# An antibody Fv against a Simiduia dehydrogenase

The starting design is an antibody Fv that lies across a mostly helical face of a dehydrogenase from Simiduia, with both its heavy chain (HC) and light chain (LC) in contact. The structures and binding effects described here are all computed estimates, which experiments would have to confirm.

The target, possibly one domain of the enzyme: MSQPTTYLQHHIALINELISVAEKLLAMNTLREPQQEALYEQLQQLAKADADEDFYVLGQSILVKIVAAWPQLTPNISRDLFWFFGGDCLQYMPDEEIANYQALDEARHVADSADQPFDIATEKAKIFGLH

The starting Fv: VH: EVQLVESGGGLVQPGGSLRLSCAASGFSSSLYNVSWVRQAPGKGLEWVSVIYLKEPNLYADSVKGRFTISRHNSKNTLYLQMNSLRAEDTAVYYCARLYLNQEVWGQGTTVTVSS VL: DIVMTQSPSFLSASVGDRVTITCRASQGIYSIFAWYQQKPGKAPKLLIYADTTLQSGVPSRFSGSGSGTEFTLTISSLQPEDFATYYCQQSHGRTPHTFGQGTKLEIK

Structure prediction before any mutation:
């Protein structure tokens, strides 16, 4: 049985999933777009970075620029990542979605304060009404 | 329709205080980053402050320690509390929802700091 | 603070001209960079965000380019309504956001 995924590890895994899709898109593309290749390299750097101040700034910038310049990759960005990085990424989230993620964060804080485990997938299904 | 409307500007003496309001409509201001930007007469734009959803608020160095940005969620209104006002704080003050697909600016409110 | 220096500060041009405004940052910008237009007595209007993305409703004659410390706004064919003051702006991480000093574009 694997160890529970931390909040940071959950989002790094989502970045790696996005990198995998980006890699496939670049391999299949007969016309190379330099900005898309640069964004792919920046995503790879992001997945390896420490979660310091620059990490969140980089993540925000990369995601905003993918939405702006890489439409084929954009649908593969997890909504979790837009919330996780925050900042200008929140411009892509409707008010209802933001409210759901705020509720999820509150549940995570309550669980942490009580030294209780927090299962992101289970709590998302409960709070977002996913069945 | 998304709108921002500033109010509370006026004439105040140096060292005085003033509170600006930014009333939001058409969206919940508690869910967005909102900025104050000012423009002195005949001068360029100067960013003043931003209130964030998930991060500590930021202030321009020229106002840090004197100005406080805040919000009142039930009134859907943001505030800029300005203390220890100086002549160089004289400007039109705008509130704005920046960096969005539909960026929104208010009409501005004028603050004059003069003895 | 990150200082944003625009050049030129003043530009005189004719309808139909191609104009270029440059903004230099005192350090690299890896966050969001934007361009604004302001007409007298009006609030600023966003033209370009996320470095190169054209805001909805902005004519395609406007374009942005650049990265790092050098960013450029280009107007490919000036129209009468384009005579205004233009500002660059950055929001790099947790540093204070800053505007450039502005470029006034006037009719020749």
């Amino acid at each position: 049985m694997s160890q529970p995924t931390t909040y940071l590890q959950h989002h790094i895994a989502l970045i790696n999933e996005l990198i995998s899709v980006a890699e496939k898109l670049l391999a299949m593309n007969t016309l190379r777009e330099p900005q898309q290749e640069a964004l792919y390299e920046q995503l790879q750097q992001l997945a390896k970075a420490d979660a310091d101040e620059d990490f969140y700034v980089l993540g925000q910038s990369i995601l905003v620029k993918i939405v702006a310049a890489w439409p084929q990759l954009t649908p593969n960005i997890s909504r979790d990542l837009f919330w996780f990085f925050g900042g200008d990424c929140l411009q892509y989230m409707p008010d209802e979605e933001i409210a759901n993620y705020q509720a999820l964060d509150e549940a995570r804080h309550v669980a942490d304060s009580a030294d209780q485990p927090f299962d992101i997938a289970t709590e998302k299904a409960k709070i977002f009404g996913l069945h | 329709e998304v709108q921002l409307v500033e109010s509370g500007g006026g004439l105040v003496q140096p060292g005085g205080s003033l509170r600006l309001s930014c009333a939001a409509s058409g969206f919940s201001s508690s869910l967005y980053n909102v900025s104050w930007v000012r423009q002195a007469p005949g001068k360029g734009l100067e960013w003043v402050s931003v209130i964030y959803l998930k991060e500590p608020n930021l202030y321009a160095d020229s106002v840090k320690g004197r100005f406080t940005i805040s919000r009142h969620n039930s009134k859907n209104t943001l505030y800029l509390q300005m203390n220890s006002l100086r002549a160089e704080d004289t400007a039109v003050y705008y509130c704005a929802r920046l960096y969005l697909n539909q960026e929104v600016w208010g009409q501005g409110t004028t603050v004059t700091v003069s003895s | 603070d990150i200082v944003m220096t625009q050049s030129p500060s003043f530009l005189s041009a004719s309808v139909g001209d191609r104009v270029t405004i440059t903004c230099r940052a005192s350090q690299g910008i890896y966050s969001i960079f934007a361009w604004y237009q302001q007409k007298p007595g009006k609030a600023p209007k966003l033209l370009i965000y996320a470095d190169t993305t054209l805001q909805s409703g902005v004519p395609s004659r406007f374009s942005g380019s650049g990265s790092g410390t050098e960013f450029t706004l280009t107007i490919s064919s000036l129209q009468p309504e384009d005579f205004a003051t233009y500002y660059c702006q950055q929001s790099h991480g947790r540093t204070p956001h800053t505007f450039g000093q502005g470029t006034k574009l006037e009719i020749k």

Numbering is sequential along each chain, and binder residues carry an HC or LC label.

HC L31 and HC Y32 meet target D95, while CDR-H2 sets HC L53 against target L90, HC K54 against target W83 and HC E55 in a hydrogen bond with target Q60. CDR-H3 covers target D88 and Q91. LC Y30, LC I32 and LC T53 follow the target helix through S61, V64 and A68, and salt bridges join LC D51 to target K65 and LC R94 to target E53.

Each step is compared with the parent sequence, meaning the best design up to that point.

## The LC loops and the target helix

The first step, LC H92N in CDR-L3, yields a binder predicted to grip the target about as firmly as the parent sequence. The histidine only grazes target V57, whereas the asparagine settles against it. Elsewhere HC Y99 replaces HC L100 on target Q91, and the LC Y30 backbone loses its hydrogen bond to target S61. These changes may simply cancel, and the mutation is not kept.

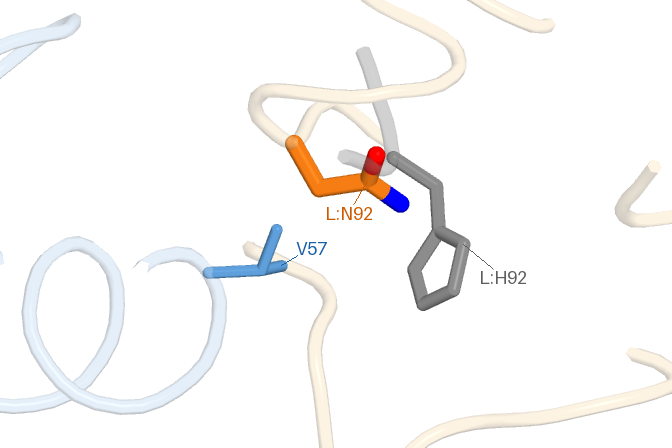
LC H92N beside target V57, with the old side chain in gray, the new one in orange and the target in blue. Here and below, any dashes link polar atoms that lie close in one sampled model; the discussion ignores those that don't recur across predictions.

Swapping in LC Y49K, LC D51Y and LC G93I is expected to leave the Fv a far weaker binder. No reliable pose emerges, so only the old contacts can guide us. Tyrosine cannot replace the salt bridge from LC D51 to target K65, and isoleucine may be too bulky where LC G93 skims target V57. Framework residue LC Y49 has no stable contact to lose. The parent sequence stays.

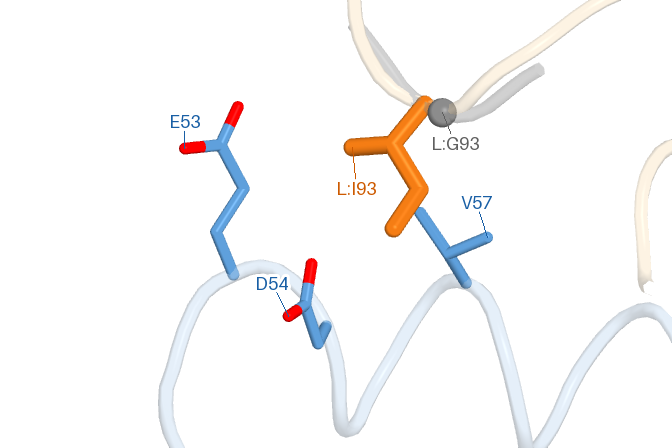
LC G93I, laid onto the parent's pose, with target E53, D54 and V57.

Once HC K54R, LC S31G and LC Y49R are introduced, the modelled binder becomes neither appreciably tighter nor weaker. The lysine lies against target W83 and bonds to its backbone; the arginine gives up that packing but bonds to the backbones of both target W83 and F84. The backbones of LC Y30 and LC G31 now bond to target K65, the former leaving target S61, and LC R49 just reaches target A68. This looks like an even exchange, and none of it is carried forward.

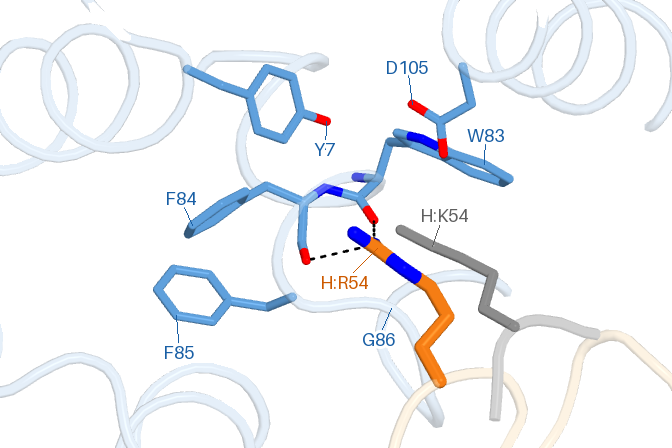
HC K54R among target Y7, W83, F84, F85, G86 and D105.

## CDR-H3 and the CDR2 loops

HC N101D, in CDR-H3, yields a binder computed to grip the target more firmly. The asparagine's backbone bonds to target Q91, yet the aspartate has no lasting target contact at all. The gains appear in other loops, where HC N33 bonds to target D88 and LC Y30 leans on target D54 and V57. The effect is therefore probably indirect, perhaps a change in how the Fv is seated. This variant becomes the parent sequence.

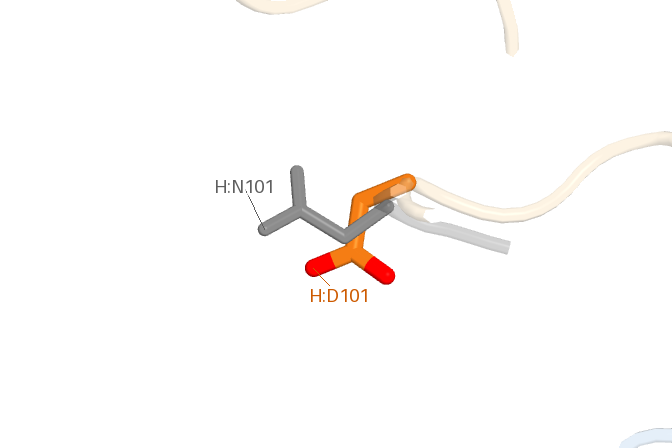
HC N101D, with the old binder laid onto the new pose and no target residue near enough to draw.

Swapping in HC L53I, HC L98F, LC D51G and LC R94K leaves a much weaker predicted binder, with no trustworthy pose. In the parent, HC L53 fits against target W83 and L90, HC L98 brushes target Q91, and LC D51 and LC R94 pair with target K65 and E53. Glycine removes the charge facing target K65, a plausible cost, though the reshaped hydrophobic side chains or the shorter reach of lysine could also matter. The set is dropped.

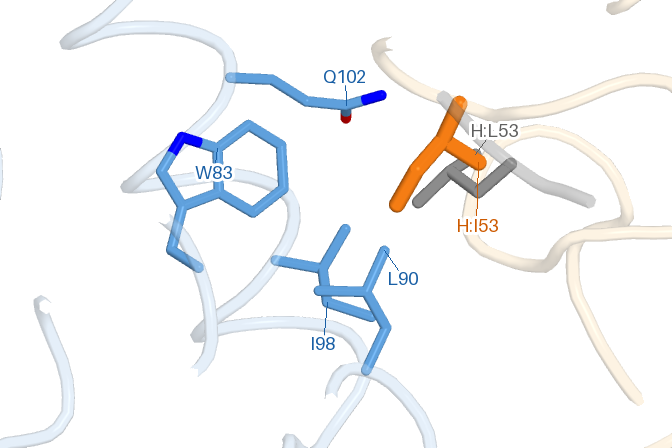
HC L53I with target W83, L90, I98 and Q102.

With HC E55S, HC L98V and LC T53N introduced, the binder becomes far weaker in the prediction and cannot be placed with confidence. HC E55 had bonded to target Q60 and the backbone of target G87, a span serine is probably too short to cover. LC T53 had both bonded to and rested on target A68, and asparagine lacks its methyl group. HC L98 hardly meets the target but may support its own loop. The causes cannot be separated, and the parent sequence stands.

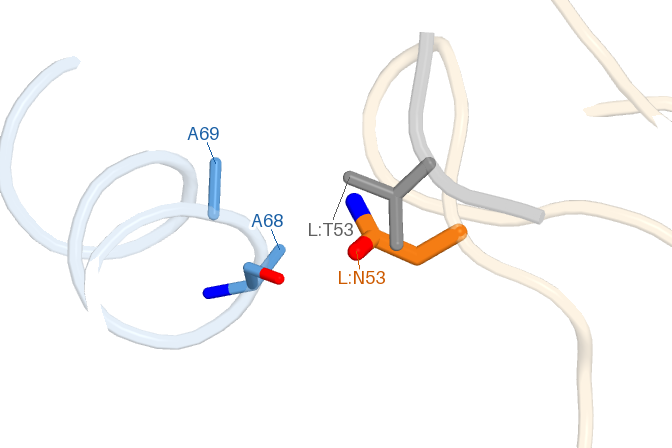
LC T53N next to target A68 and A69.

## CDR-H1 and its neighbours

Together, HC S28T, HC L31I, HC Y32F and HC L100Q yield a binder predicted to hold the target more firmly. HC T28 keeps the serine's hydrogen bond to target D95, and HC I31, like the leucine in the parent, makes no stable contact. Without its hydroxyl, the ring at HC 32 moves from target I98 to L90. HC Q100 trades the leucine's packing against target Q91 and Y92 for contact with target V64 and a bond from its backbone to target Q91.

HC Y99 also gains target Q91, while HC N33 lets go of target D88, HC K54 of target L90 and LC Y30 of target S61. Glutamine may suit this partly polar patch, but no single mutation can claim the credit. All four enter the parent sequence.

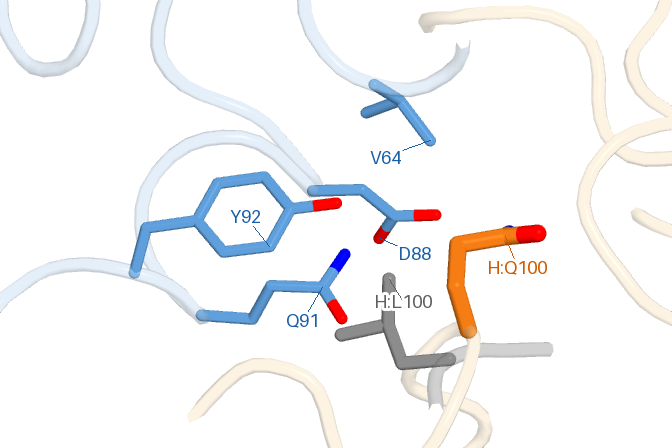
HC L100Q with target V64, D88, Q91 and Y92.

Swapping in HC F32M is expected to leave an about equally good binder. Methionine keeps the ring's contact with target L90 and extends to target I98, while HC N33 regains target D88 and HC K54 regains target L90. A flexible nonpolar side chain apparently serves this hydrophobic patch as well as an aromatic one, and the added contacts bring no clear benefit. Phenylalanine stays.

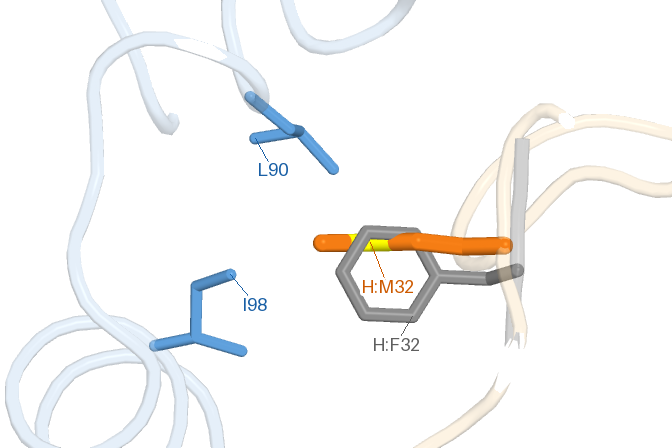
HC F32M beside target L90 and I98.

Once HC S29T, LC Y49D, LC A50S and LC G93E are introduced, the computed binder becomes far weaker, with no dependable pose. In the parent, HC S29 bonds to target D95 and LC Y49 covers target A68, while LC A50 lightly touches target Q35 and A68, and LC G93 target V57 and Q60. New carboxylates may be unwelcome on this acidic target, particularly at LC 93, which lies near target E53 and D54. These mutations are discarded.

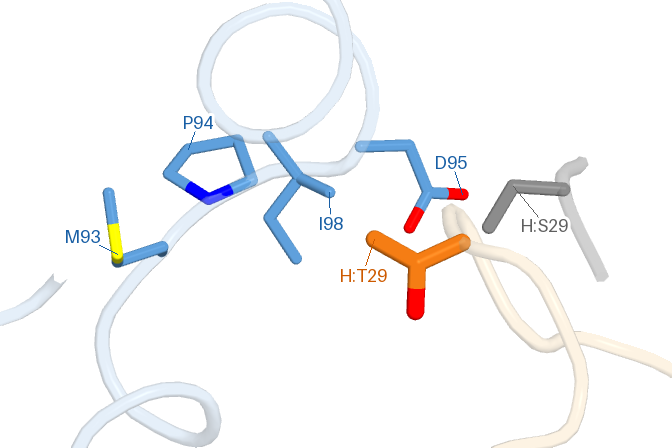
HC S29T, laid onto the parent's pose, with target M93, P94, D95 and I98.

HC F27L, HC E55D, HC Y99W and HC D101P yield a binder modelled as gripping less firmly. The shorter HC D55 loses the glutamate's hydrogen bond to the backbone of target G87, and HC Q100 comes off target V64. Tryptophan lies on target Q91 as tyrosine did. Neither HC L27 nor HC P101 holds a target contact, though either could alter loop shape. Lost reach at HC 55 is one reasonable explanation, and the parent sequence is retained.

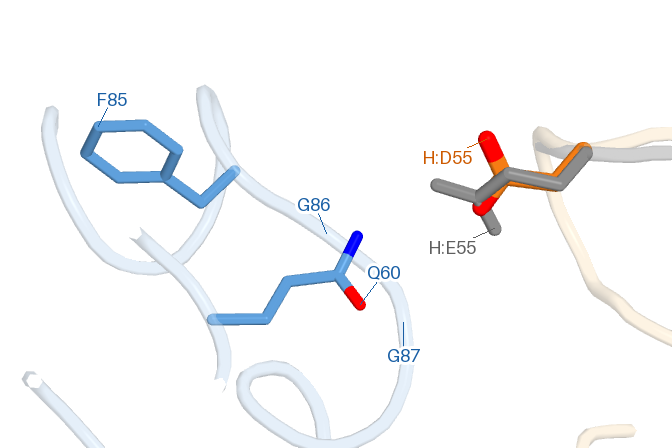
HC E55D near target Q60, F85, G86 and G87.

Swapping in HC N33G, LC I32R and LC T53M is predicted to leave a far weaker binder, and its placement is uncertain. Glycine removes the side chain with which HC N33 bonds to the backbone of target G87. LC I32 had nestled against target S61, V64 and K65, where arginine would put a long, charged group beside a lysine. LC T53 had only skirted target A68 and A69. The first two changes look the likelier culprits, and nothing is kept.

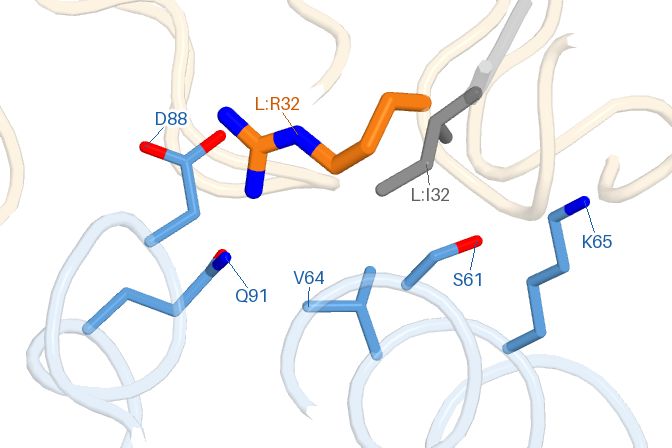
LC I32R, laid onto the parent's pose, with target S61, V64, K65, D88 and Q91.

Once HC T28D, HC Y99W and LC G93A are in place, the binder becomes far weaker by computation. The hydrogen bond from HC T28 to target D95 gives way to a close approach of like charges, and HC S29 loses target D95 too. HC N33 shifts from target G87 to D88 and Q91. Meanwhile the tryptophan spreads over target V64, D88, Q91 and Y92, and the alanine presses on target V57. Repulsion plausibly outweighs this extra packing, although the added bulk may itself be a cost. The parent sequence is unchanged.

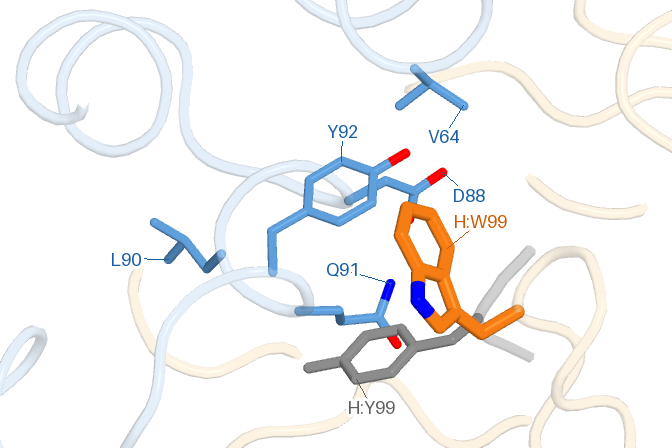
HC Y99W among target V64, D88, L90, Q91 and Y92.

## Around the target's glycine loop and CDR-L3

HC E55Q, HC Q102K and LC H92N yield a binder expected to grip the target more firmly. Glutamine preserves the glutamate's length and its bond to the backbone of target G87 while shedding the charge. HC K102 makes no stable contact, where its predecessor grazed target Q91. LC N92 stays on target V57 and adds a bond from its backbone to target Q60, and LC R94 also settles on target V57.

Both HC mutations make the Fv less negative, which may suit an acidic surface, though HC N101D shows that net charge is not the whole story. LC H92N made little difference alone, but that was in an earlier background. All three pass into the parent sequence.

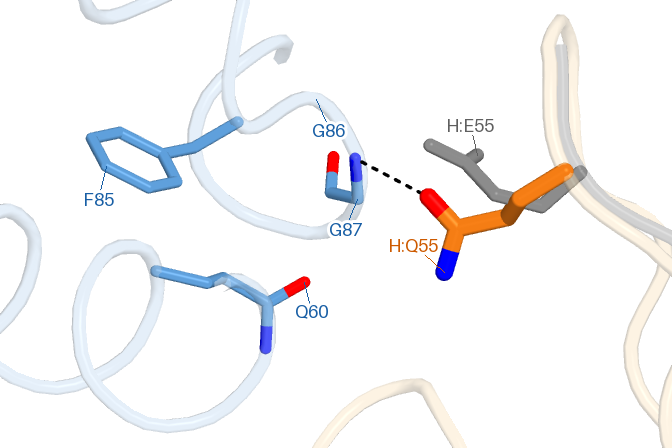
HC E55Q near target Q60, F85, G86 and G87.

Swapping in HC F32Y leaves a binder predicted to be about as good. The restored tyrosine loses the phenylalanine's hold on target L90 and I98, and the HC S29 backbone releases target D95. In possible compensation, HC L53 reaches target I98 and LC T53 meets target A68. This suggests that removing the hydroxyl was not, by itself, the source of the earlier gain. The reversion is not adopted.

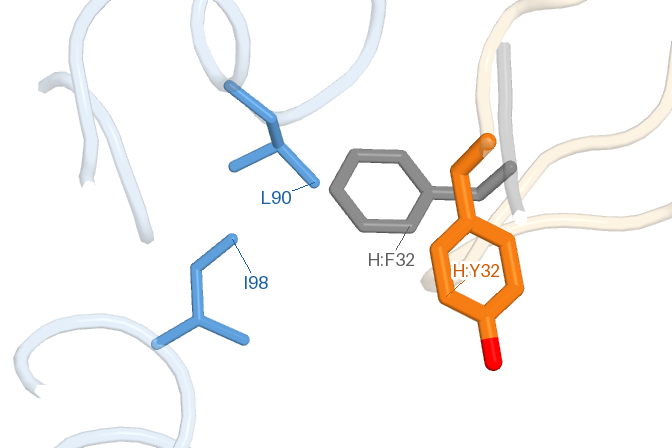
HC F32Y beside target L90 and I98.

Once HC F32P, HC Q55E, HC Y99L and LC T53V are introduced, the modelled binder becomes much weaker. Proline abandons target L90 and I98, HC L53 leaves target W83, and LC N92 and LC R94 come away from target V57. Yet HC E55 still bonds to target G87, HC L99 lies against target D88 and Q91, and LC V53 covers target A68 and A69. Since tyrosine at HC 32 loses the same local packing harmlessly, a backbone distorted by proline or the returning charge at HC 55 seems a likelier cause. The parent sequence stays.

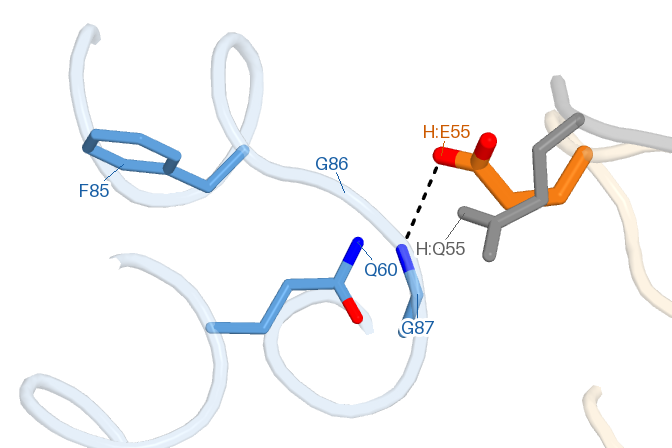
HC Q55E with target Q60, F85, G86 and G87.

LC S91N yields a binder computed to grip about as firmly as the parent sequence. Serine scarcely reaches target D88, whereas the longer asparagine forms a hydrogen bond to it. Such a bond may only repay the cost of stripping water from both partners. Serine is retained.

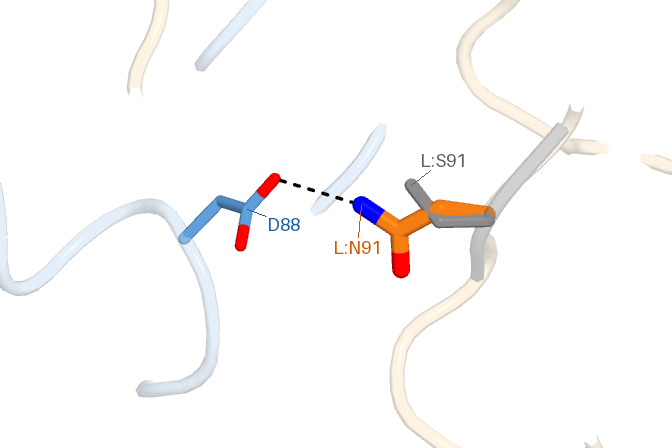
LC S91N next to target D88.

Swapping in HC S29T, LC D51W, LC N92D and LC G93N is predicted to leave a far weaker binder, sitting in a different pose. HC T29 no longer bonds to target D95, and LC W51 forfeits the salt bridge to target K65. LC D92 leaves target V57 and Q60 for the fringe of target D88. LC N93 does bond to target V57, Q60 and D88, but in a rearranged complex that apparently cannot make up for the lost anchors. The set is rejected.

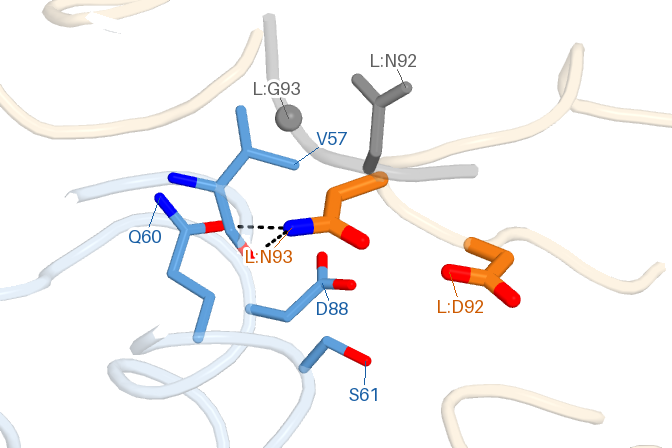
LC G93N and LC N92D with target V57, Q60, S61 and D88.

## The whole interface

The best design overall carries HC S28T, L31I, Y32F, E55Q, L100Q, N101D and Q102K, together with LC H92N. It is predicted to bind far better than the starting Fv, and its interface is modelled with confidence.

Its sequence: VH: EVQLVESGGGLVQPGGSLRLSCAASGFTSSIFNVSWVRQAPGKGLEWVSVIYLKQPNLYADSVKGRFTISRHNSKNTLYLQMNSLRAEDTAVYYCARLYQDKEVWGQGTTVTVSS VL: DIVMTQSPSFLSASVGDRVTITCRASQGIYSIFAWYQQKPGKAPKLLIYADTTLQSGVPSRFSGSGSGTEFTLTISSLQPEDFATYYCQQSNGRTPHTFGQGTKLEIK

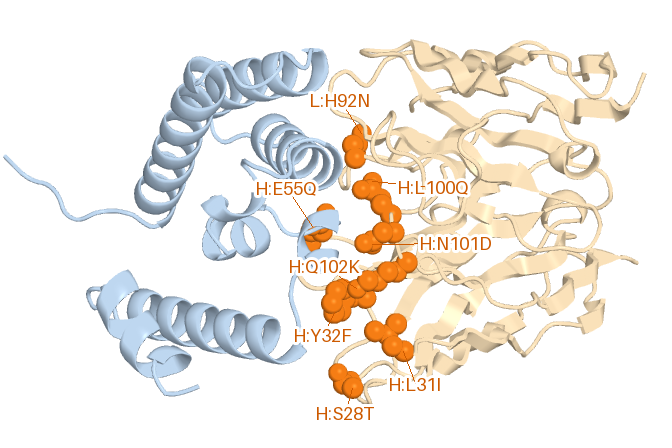
The final complex, with the target in pale blue, the binder in pale orange and side chains that differ from the start as orange spheres.

On the HC side, the predictions favor nonpolar packing bordered by neutral hydrogen-bonding groups. HC F32, HC L53 and HC K54 cover target W83, L90 and I98, with methionine or tyrosine tolerated at HC 32 and arginine apparently so at HC 54. The amides of HC N33 and HC Q55 bond to the backbone of target G87, on which HC Y52 rests. HC Y99 and HC Q100 hold target Q91, and small hydroxyl residues, HC T28 and HC S29, suit the approach to target D95. Aspartate is preferred to asparagine at HC 101, despite making little contact.

On the LC side, they favor aromatic or aliphatic side chains along the helix: LC Y30 on target V57 and L58, LC I32 on target S61 and V64, and LC Y49 on target A68. LC D51 supplies the acid for target K65, LC T52 bonds to target Q35, and LC N92 and LC R94 close around target V57.

The predictions argue for keeping LC D51 and LC G93, since every variant that replaces either fares far worse, though always with other mutations present. With the same caveat, they disfavor an acid beside target D95, a shortened side chain at HC 55, proline at HC 32, glycine at HC 33 and arginine at LC 32.